Engineer: What is the target, and where is the site?

Analyst: It is the sulfur relay protein TusB/DsrH from Spongiibacter, or one domain of it. The site spans a helix, neighbouring strands and loops. The structures and binding effects here are plausible, but all are computed rather than measured.

Engineer: The target sequence is: MTLHILQTRQSLQRALPAIAAEDCLLLLADACYLALSDTLPKSHSVYALTDDAILRGITLPDTISGIDMAEFVELSGQHTHSASW

The starting nanobody is: DVQLVESGGGLVHPGGSLRLSCAASGRTFRRYGMGWFRQAPGKDREFVAAINQSGDSTYYADSVQGRFTISRDNDKNSVYLQMNSLKPEDTAVYYCAALIGDVIHDEERWYHYWGRGTQVTVSS

Predicted starting complex, target first:
Amino acid sequence: MTLHILQTRQSLQRALPAIAAEDCLLLLADACYLALSDTLPKSHSVYALTDDAILRGITLPDTISGIDMAEFVELSGQHTHSASW
Amino acid sequence: DVQLVESGGGLVHPGGSLRLSCAASGRTFRRYGMGWFRQAPGKDREFVAAINQSGDSTYYADSVQGRFTISRDNDKNSVYLQMNSLKPEDTAVYYCAALIGDVIHDEERWYHYWGRGTQVTVSS
Repeated sequence: MTLHILQTRQSLQRALPAIAAEDCLLLLADACYLALSDTLPKSHSVYALTDDAILRGITLPDTISGIDMAEFVELSGQHTHSASW
Repeated sequence: DVQLVESGGGLVHPGGSLRLSCAASGRTFRRYGMGWFRQAPGKDREFVAAINQSGDSTYYADSVQGRFTISRDNDKNSVYLQMNSLKPEDTAVYYCAALIGDVIHDEERWYHYWGRGTQVTVSS
């Protein structure tokens, strides 16, 4: 089970071939703009760092779970692997 | 981390009712989505019900829809499963599970923390 950390708008396209059925996505920084488009896989859990979304004026849709830094650390500990894109 | 302890299991006749409780300790309970799963002898563990952080969104397996109700009390760090109209096929060990975040999932792979389970037996 891998946590895929997306940091830019282009990160999703790079990560897509590596996303397995049980993997999760986390939106950081400019990847939070992906929340405004219909490009994220609907079959996976998607998280976003709430502070990064707020800083960019993004209201997260109900399909994306906003988390804080402590929850990010906890989530990372629950995955056997993390990959940054 | 959070520790989960189920209680309220037991033996009940068909058509009866039971209320399961799951007490959480550790990190702030209100920040977890919660679910109930069950495992009958010789079968895979299967989804029963899930509830989001606030408790205002719930989801149920087809086999329990209309008979079971999931609820939570964030002040008591607890989640509940009210089971009505119990059938012999509801016999299983029932597990409480937690996931980080405010989403609902019906597959066990998404849940990060698990209780030890409580036995429910529906028999004549």

Numbering is sequential along each chain, not by an antibody scheme. Each candidate mutates the parent, the best binder so far.

Take p.Ile100Trp/p.His112Ser, in CDR3. Ile100 lies against target Glu71, Glu74 and Leu75, with a backbone hydrogen bond to Tyr47; binder His112 meets target Gln78. Does this candidate outperform the parent?

Analyst: No, it is predicted to underperform, with no reliable pose. Tryptophan may crowd the helix, though either mutation could be responsible.

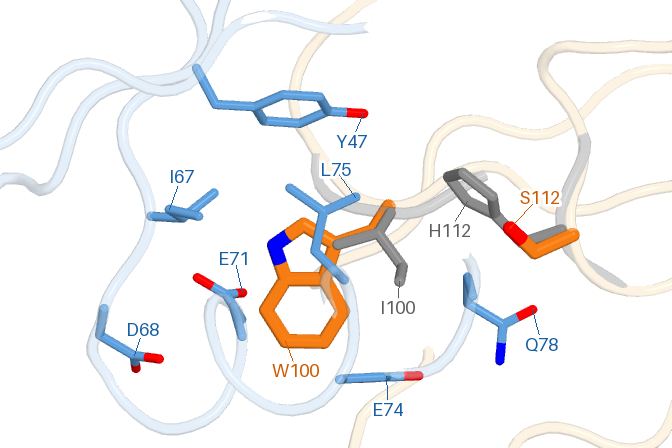
Mutations p.Ile100Trp/p.His112Ser on the parent's pose near target Leu75 and Gln78, with old side chains gray, new ones orange and target residues blue. These views use one predicted model apiece and draw its polar contacts as dashes; only those that persist from model to model count as bonds in the text.

Engineer: In CDR3, Trp110 rests against target Cys24, His44 and Ser45, and His112 against target Gln78. Is p.Trp110Gln/p.His112Asn deleterious?

Analyst: Yes, predicted binding falls. The placement is uncertain, but smaller polar side chains probably sacrifice ring packing.

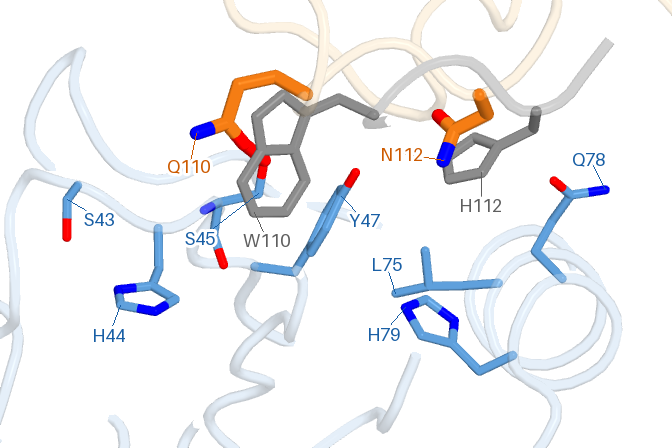
Mutations p.Trp110Gln/p.His112Asn near target Ser45 and Gln78.

Engineer: Should I prioritize p.Val103Gly/p.Trp110Tyr, changing that tryptophan and the CDR3 valine lying against target Ser65?

Analyst: No particular reason; predicted binding is about unchanged, so the parent stays. Gly103 only grazes the target, while Tyr110 meets target Ser45 and hydrogen-bonds to the His44 backbone. Binder Ile100 and His105 also gain contacts, perhaps offsetting lost packing.

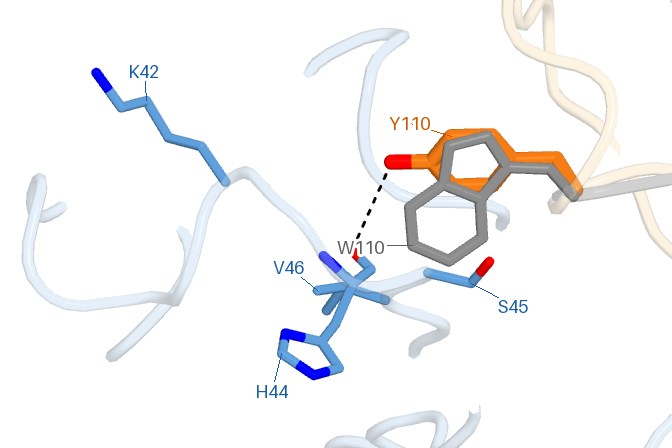
Mutation p.Trp110Tyr near target His44 and Ser45, in the candidate's pose.

Engineer: CDR1's Arg31 forms a salt bridge with target Glu71, which binder Ile100 also touches. Does p.Arg31Met/p.Ile100Asn strengthen binding?

Analyst: No, modelled binding weakens, and no clear pose emerges. Losing the charge, the hydrophobic packing or both could explain it.

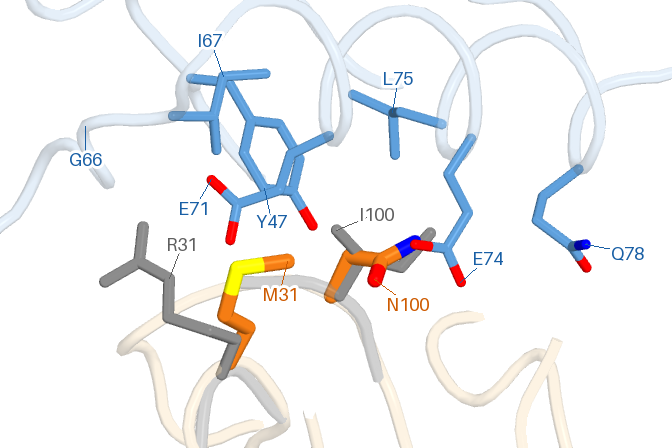
Mutations p.Arg31Met/p.Ile100Asn on the parent's pose near target Glu71 and Leu75.

Engineer: Is p.Ile100Phe alone, at that helix contact, harmful or helpful?

Analyst: Harmful, by prediction. Without a dependable pose, I can only infer that a flat ring fits less well than compact, branched isoleucine.

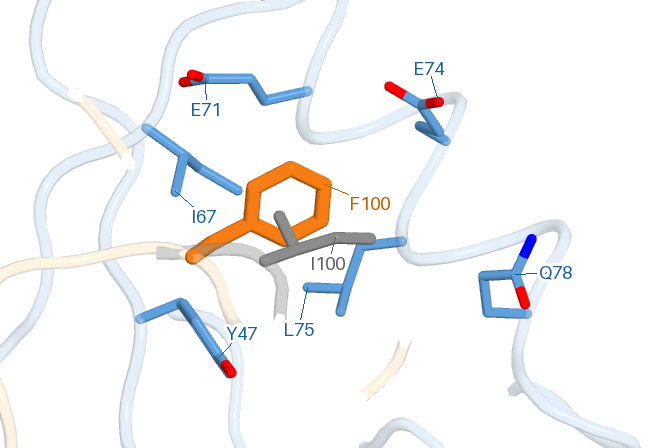
Mutation p.Ile100Phe near target Glu71, Glu74 and Leu75.

Engineer: Does p.Ile100Phe/p.Trp110Tyr, changing the contacts with both the helix and target Ser45, outperform the parent?

Analyst: No, it is expected to underperform. Its pose is unresolved, but phenylalanine is the likelier culprit, being unfavorable alone.

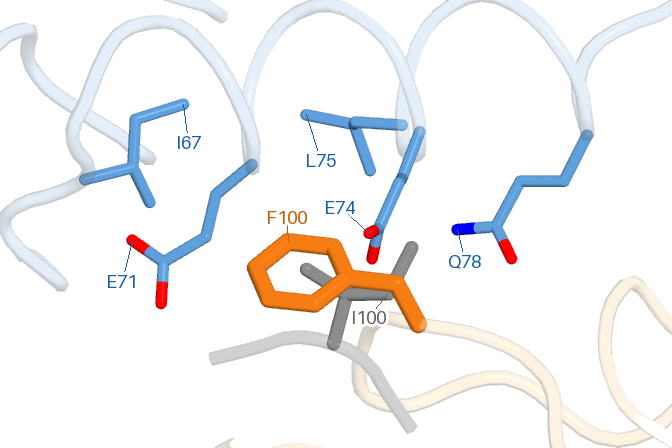
Mutation p.Ile100Phe near target Glu74 and Leu75.

Engineer: In CDR1, Arg27 skims target Glu74, and Arg31 pairs with target Glu71. Is p.Arg27Tyr/p.Arg31Tyr deleterious?

Analyst: Yes, computed binding drops, with no settled placement. Removing two positive charges probably reduces attraction to this acidic helix.

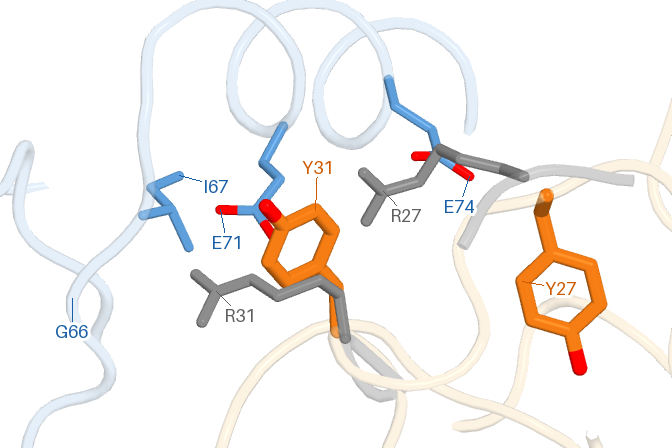
Mutations p.Arg27Tyr/p.Arg31Tyr on the parent's pose near target Glu71 and Glu74.

Engineer: CDR3's Gly101 just brushes target Tyr47 and Ser65. Should I prioritize p.Gly101Leu?

Analyst: No, deprioritize it; predicted binding falls. The pose is uncertain, but the loop may need glycine's small size or backbone freedom.

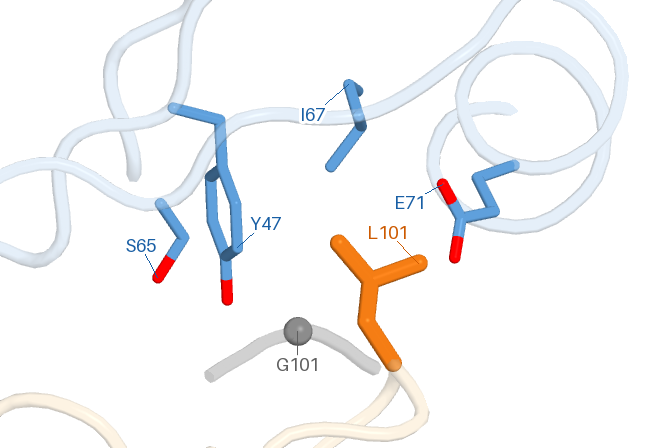
Mutation p.Gly101Leu near target Tyr47 and Ser65.

Engineer: CDR3's Asp102 has a backbone hydrogen bond to target Ser65. Does p.Asp102Glu strengthen binding?

Analyst: Yes, predicted binding strengthens, and this becomes the parent. Glu102 keeps that bond, hydrogen-bonds to target Thr50, and settles against target Gly66, bonding backbone to backbone. Its extra reach may help seat the loop along the strand. Elsewhere, binder Asp1, Arg109 and Trp110 gain contacts, while Arg31 loses its salt bridge.

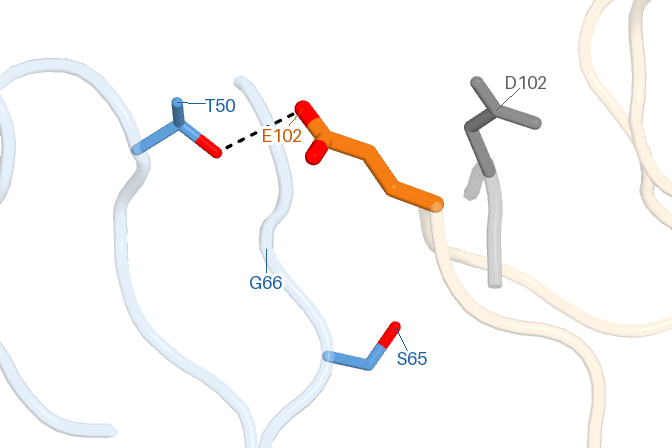
Mutation p.Asp102Glu near target Thr50, Ser65 and Gly66, in the candidate's pose.

Engineer: Ile100 still meets the helix, and Trp110 now covers target Ser45, Val46, Tyr47 and Ser65. Is p.Ile100Phe/p.Trp110Tyr harmful or helpful here?

Analyst: Very harmful, as modelled, leaving no trustworthy pose. The ring at 100 probably still fits poorly.

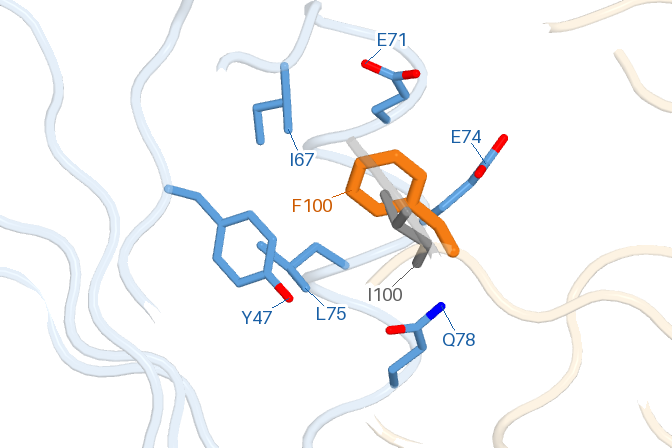
Mutation p.Ile100Phe near target Tyr47, Glu71 and Leu75.

Engineer: CDR2's Gln53 has no steady partner, while Glu102 engages target Thr50, Ser65 and Gly66. Does p.Gln53Arg/p.Glu102Thr outperform the parent?

Analyst: Yes, it is predicted to, and both mutations carry forward. Arg53 forms a salt bridge with target Glu71. Thr102 gives up target Thr50 but keeps the strand contacts, adding a hydrogen bond to the Gly66 backbone. Both changes make the binder more positive, plausibly suiting this acidic surface, but neither is isolated.

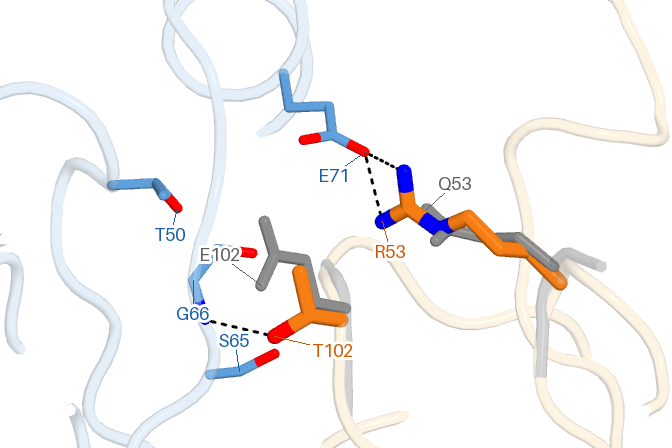
Mutations p.Gln53Arg/p.Glu102Thr near target Thr50, Gly66 and Glu71.

Engineer: In CDR3, Val103 now has packing and a backbone hydrogen bond with target Ser65; His105 hardly reaches target Asp62 and Ser65. Is p.Val103Thr/p.His105Gln deleterious?

Analyst: No, it is predicted to be advantageous and becomes the parent. Thr103 retains valine's contacts, and both new residues hydrogen-bond to the backbone of target Asp62. Threonine adds a hydroxyl to a valine-like shape and glutamine offers a flexible amide, so together they may anchor this target loop.

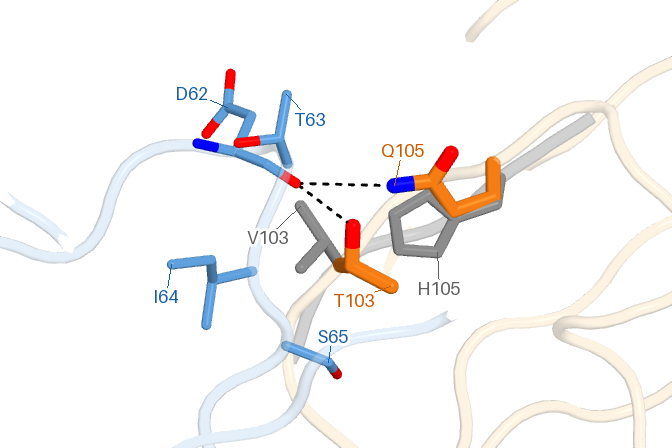
Mutations p.Val103Thr/p.His105Gln near target Asp62 and Ser65.

Engineer: Should I prioritize p.Thr102Tyr, replacing the threonine bonded to target Ser65 and Gly66?

Analyst: No; expected binding falls sharply. Tyr102 keeps the packing and backbone pairing with target Gly66, but loses the additional bond there and the one to Ser65. The bulky ring probably disturbs a close fit.

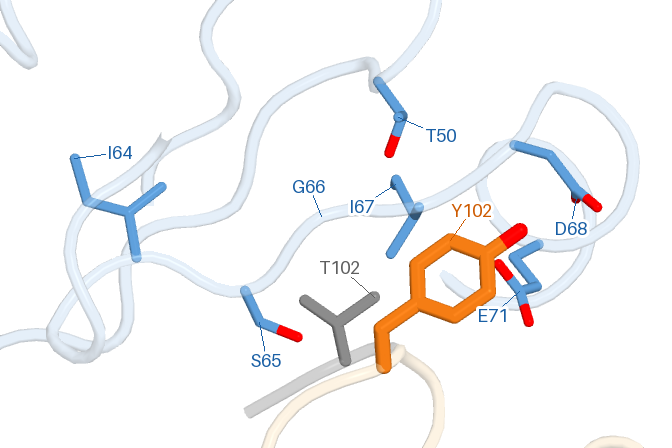
Mutation p.Thr102Tyr near target Ser65 and Gly66.

Engineer: Gly101 now lightly contacts target Ser65, Gly66, Ile67 and Glu71. Does p.Gly101Met strengthen binding?

Analyst: No, modelled binding gets much weaker, without a reliable pose. Even a flexible side chain seems hard to accommodate here.

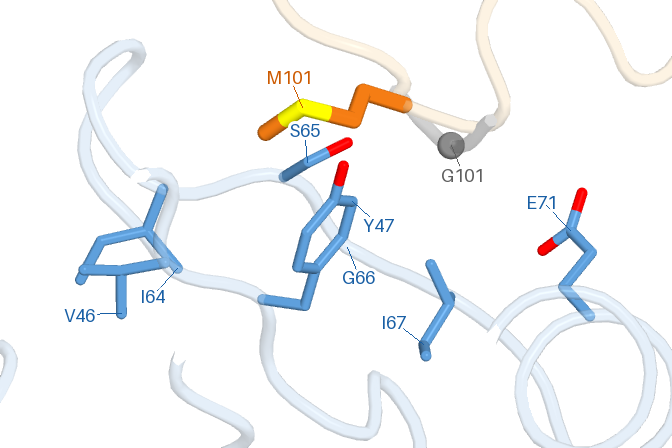
Mutation p.Gly101Met on the parent's pose near target Ser65 and Ile67.

Engineer: Thr103 bonds to target Ser65 and the Asp62 backbone. Is p.Thr103Lys harmful or helpful?

Analyst: Very harmful, in the prediction. Lys103 keeps the contacts with target Ser65 and trades the Asp62 backbone bond for a salt bridge. The contacts hardly explain so large a drop; perhaps a mobile charge pair cannot replace threonine's compact fit.

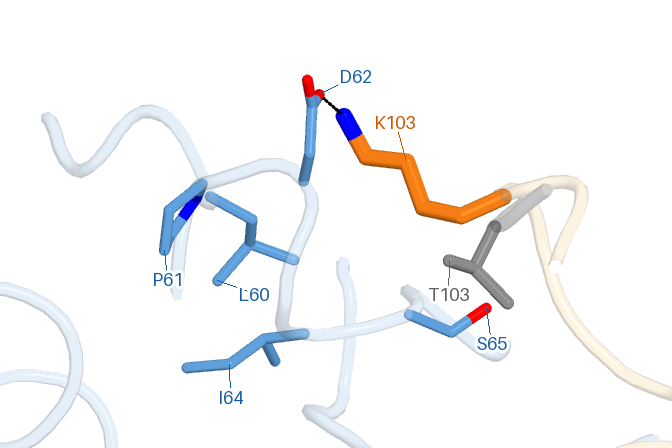
Mutation p.Thr103Lys near target Asp62 and Ser65.

Engineer: Arg53 pairs with target Glu71. Does p.Arg53Thr outperform the parent?

Analyst: No, it is predicted to underperform badly. Thr53 finds no steady partner. Binder Thr102 and Thr103 also lose backbone bonds to the strand, although Ile100 and Thr102 gain other bonds. The salt bridge may therefore help position CDR3 too.

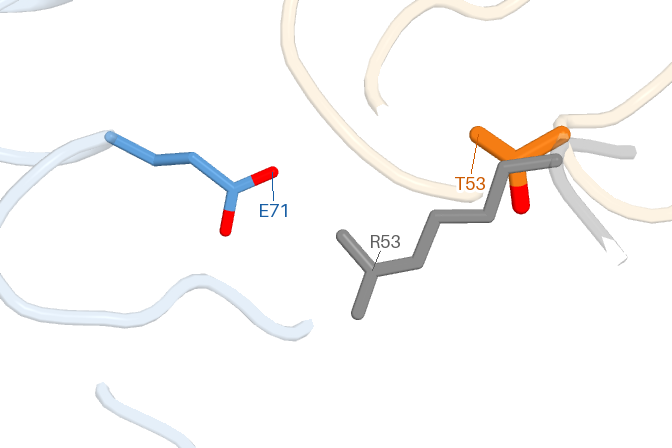
Mutation p.Arg53Thr near target Glu71.

Engineer: Arg27 now leans on target Glu74, and Gly101 still skims the strand. Is p.Arg27Tyr/p.Gly101Leu deleterious?

Analyst: Yes, severely, as computed, with no clear placement. Leucine was unfavorable alone in an earlier parent, though losing arginine may contribute.

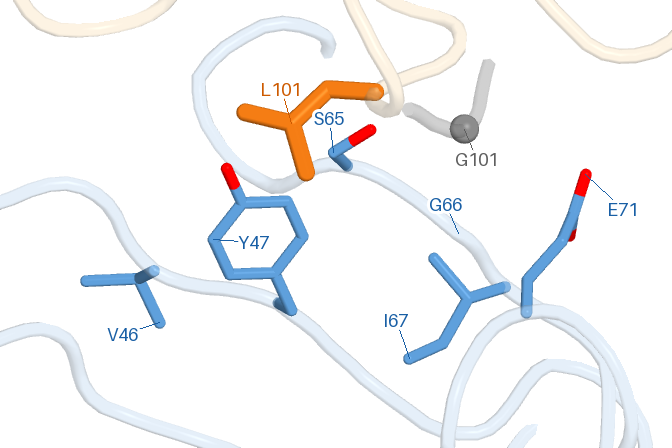
Mutation p.Gly101Leu on the parent's pose near target Ser65 and Gly66.

Engineer: CDR1's Tyr32 presses against and hydrogen-bonds to target Glu74; Trp110 covers target Ser45 through Tyr47, and Ser65. Should I prioritize p.Tyr32Asn/p.Trp110Tyr?

Analyst: No; predicted binding falls steeply, and the pose is unresolved. Tyr110 was tolerated in one earlier pairing, so I suspect asparagine is too short to replace Tyr32, though that is not isolated.

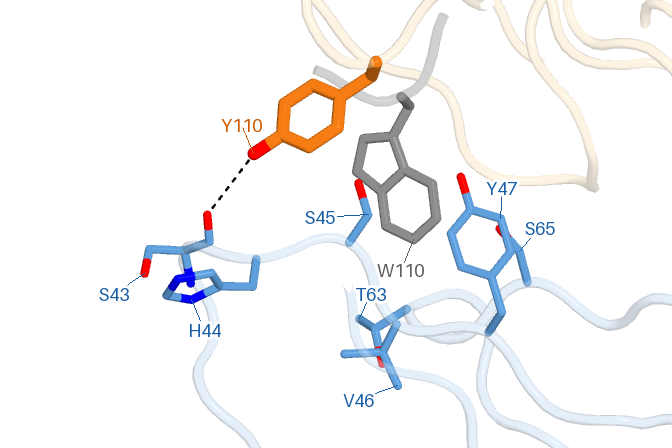
Mutation p.Trp110Tyr near target Ser45, Tyr47 and Ser65.

Engineer: Which design is best overall?

Analyst: The one carrying p.Gln53Arg/p.Asp102Thr/p.Val103Thr/p.His105Gln. It is predicted to bind far better than the start, with a confidently modelled interface. Its sequence is: DVQLVESGGGLVHPGGSLRLSCAASGRTFRRYGMGWFRQAPGKDREFVAAINRSGDSTYYADSVQGRFTISRDNDKNSVYLQMNSLKPEDTAVYYCAALIGTTIQDEERWYHYWGRGTQVTVSS

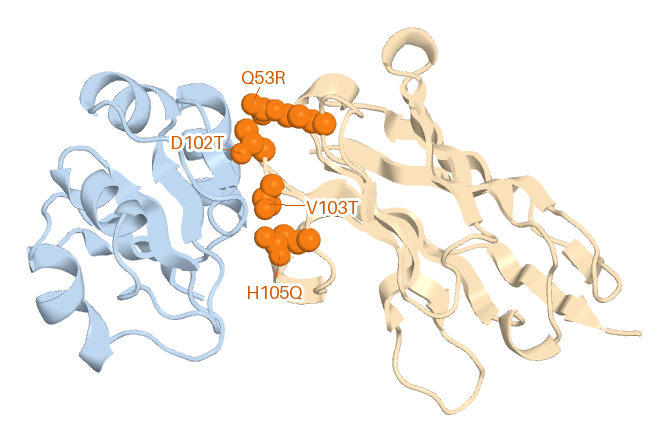
The final complex, with the target pale blue, the binder pale orange and side chains that differ from the start as orange spheres.

Engineer: What does this target want from a binder?

Analyst: The predictions favor positive charge facing the acidic helix: binder Arg31 and Arg53 pair with target Glu71, while binder Arg27, Tyr32 and Tyr113 engage target Glu74. In CDR3, they favor branched, hydrophobic Ile100 against the helix, glycine at 101, and an aromatic residue at 110 over the strands. Compact Thr102 and Thr103, together with Gln105, supply hydrogen bonds to the target's backbone.

They disfavor rings at binder positions 100 and 102, bulk at 101, lysine at 103 despite its salt bridge, and stripping away the arginines that face the helix.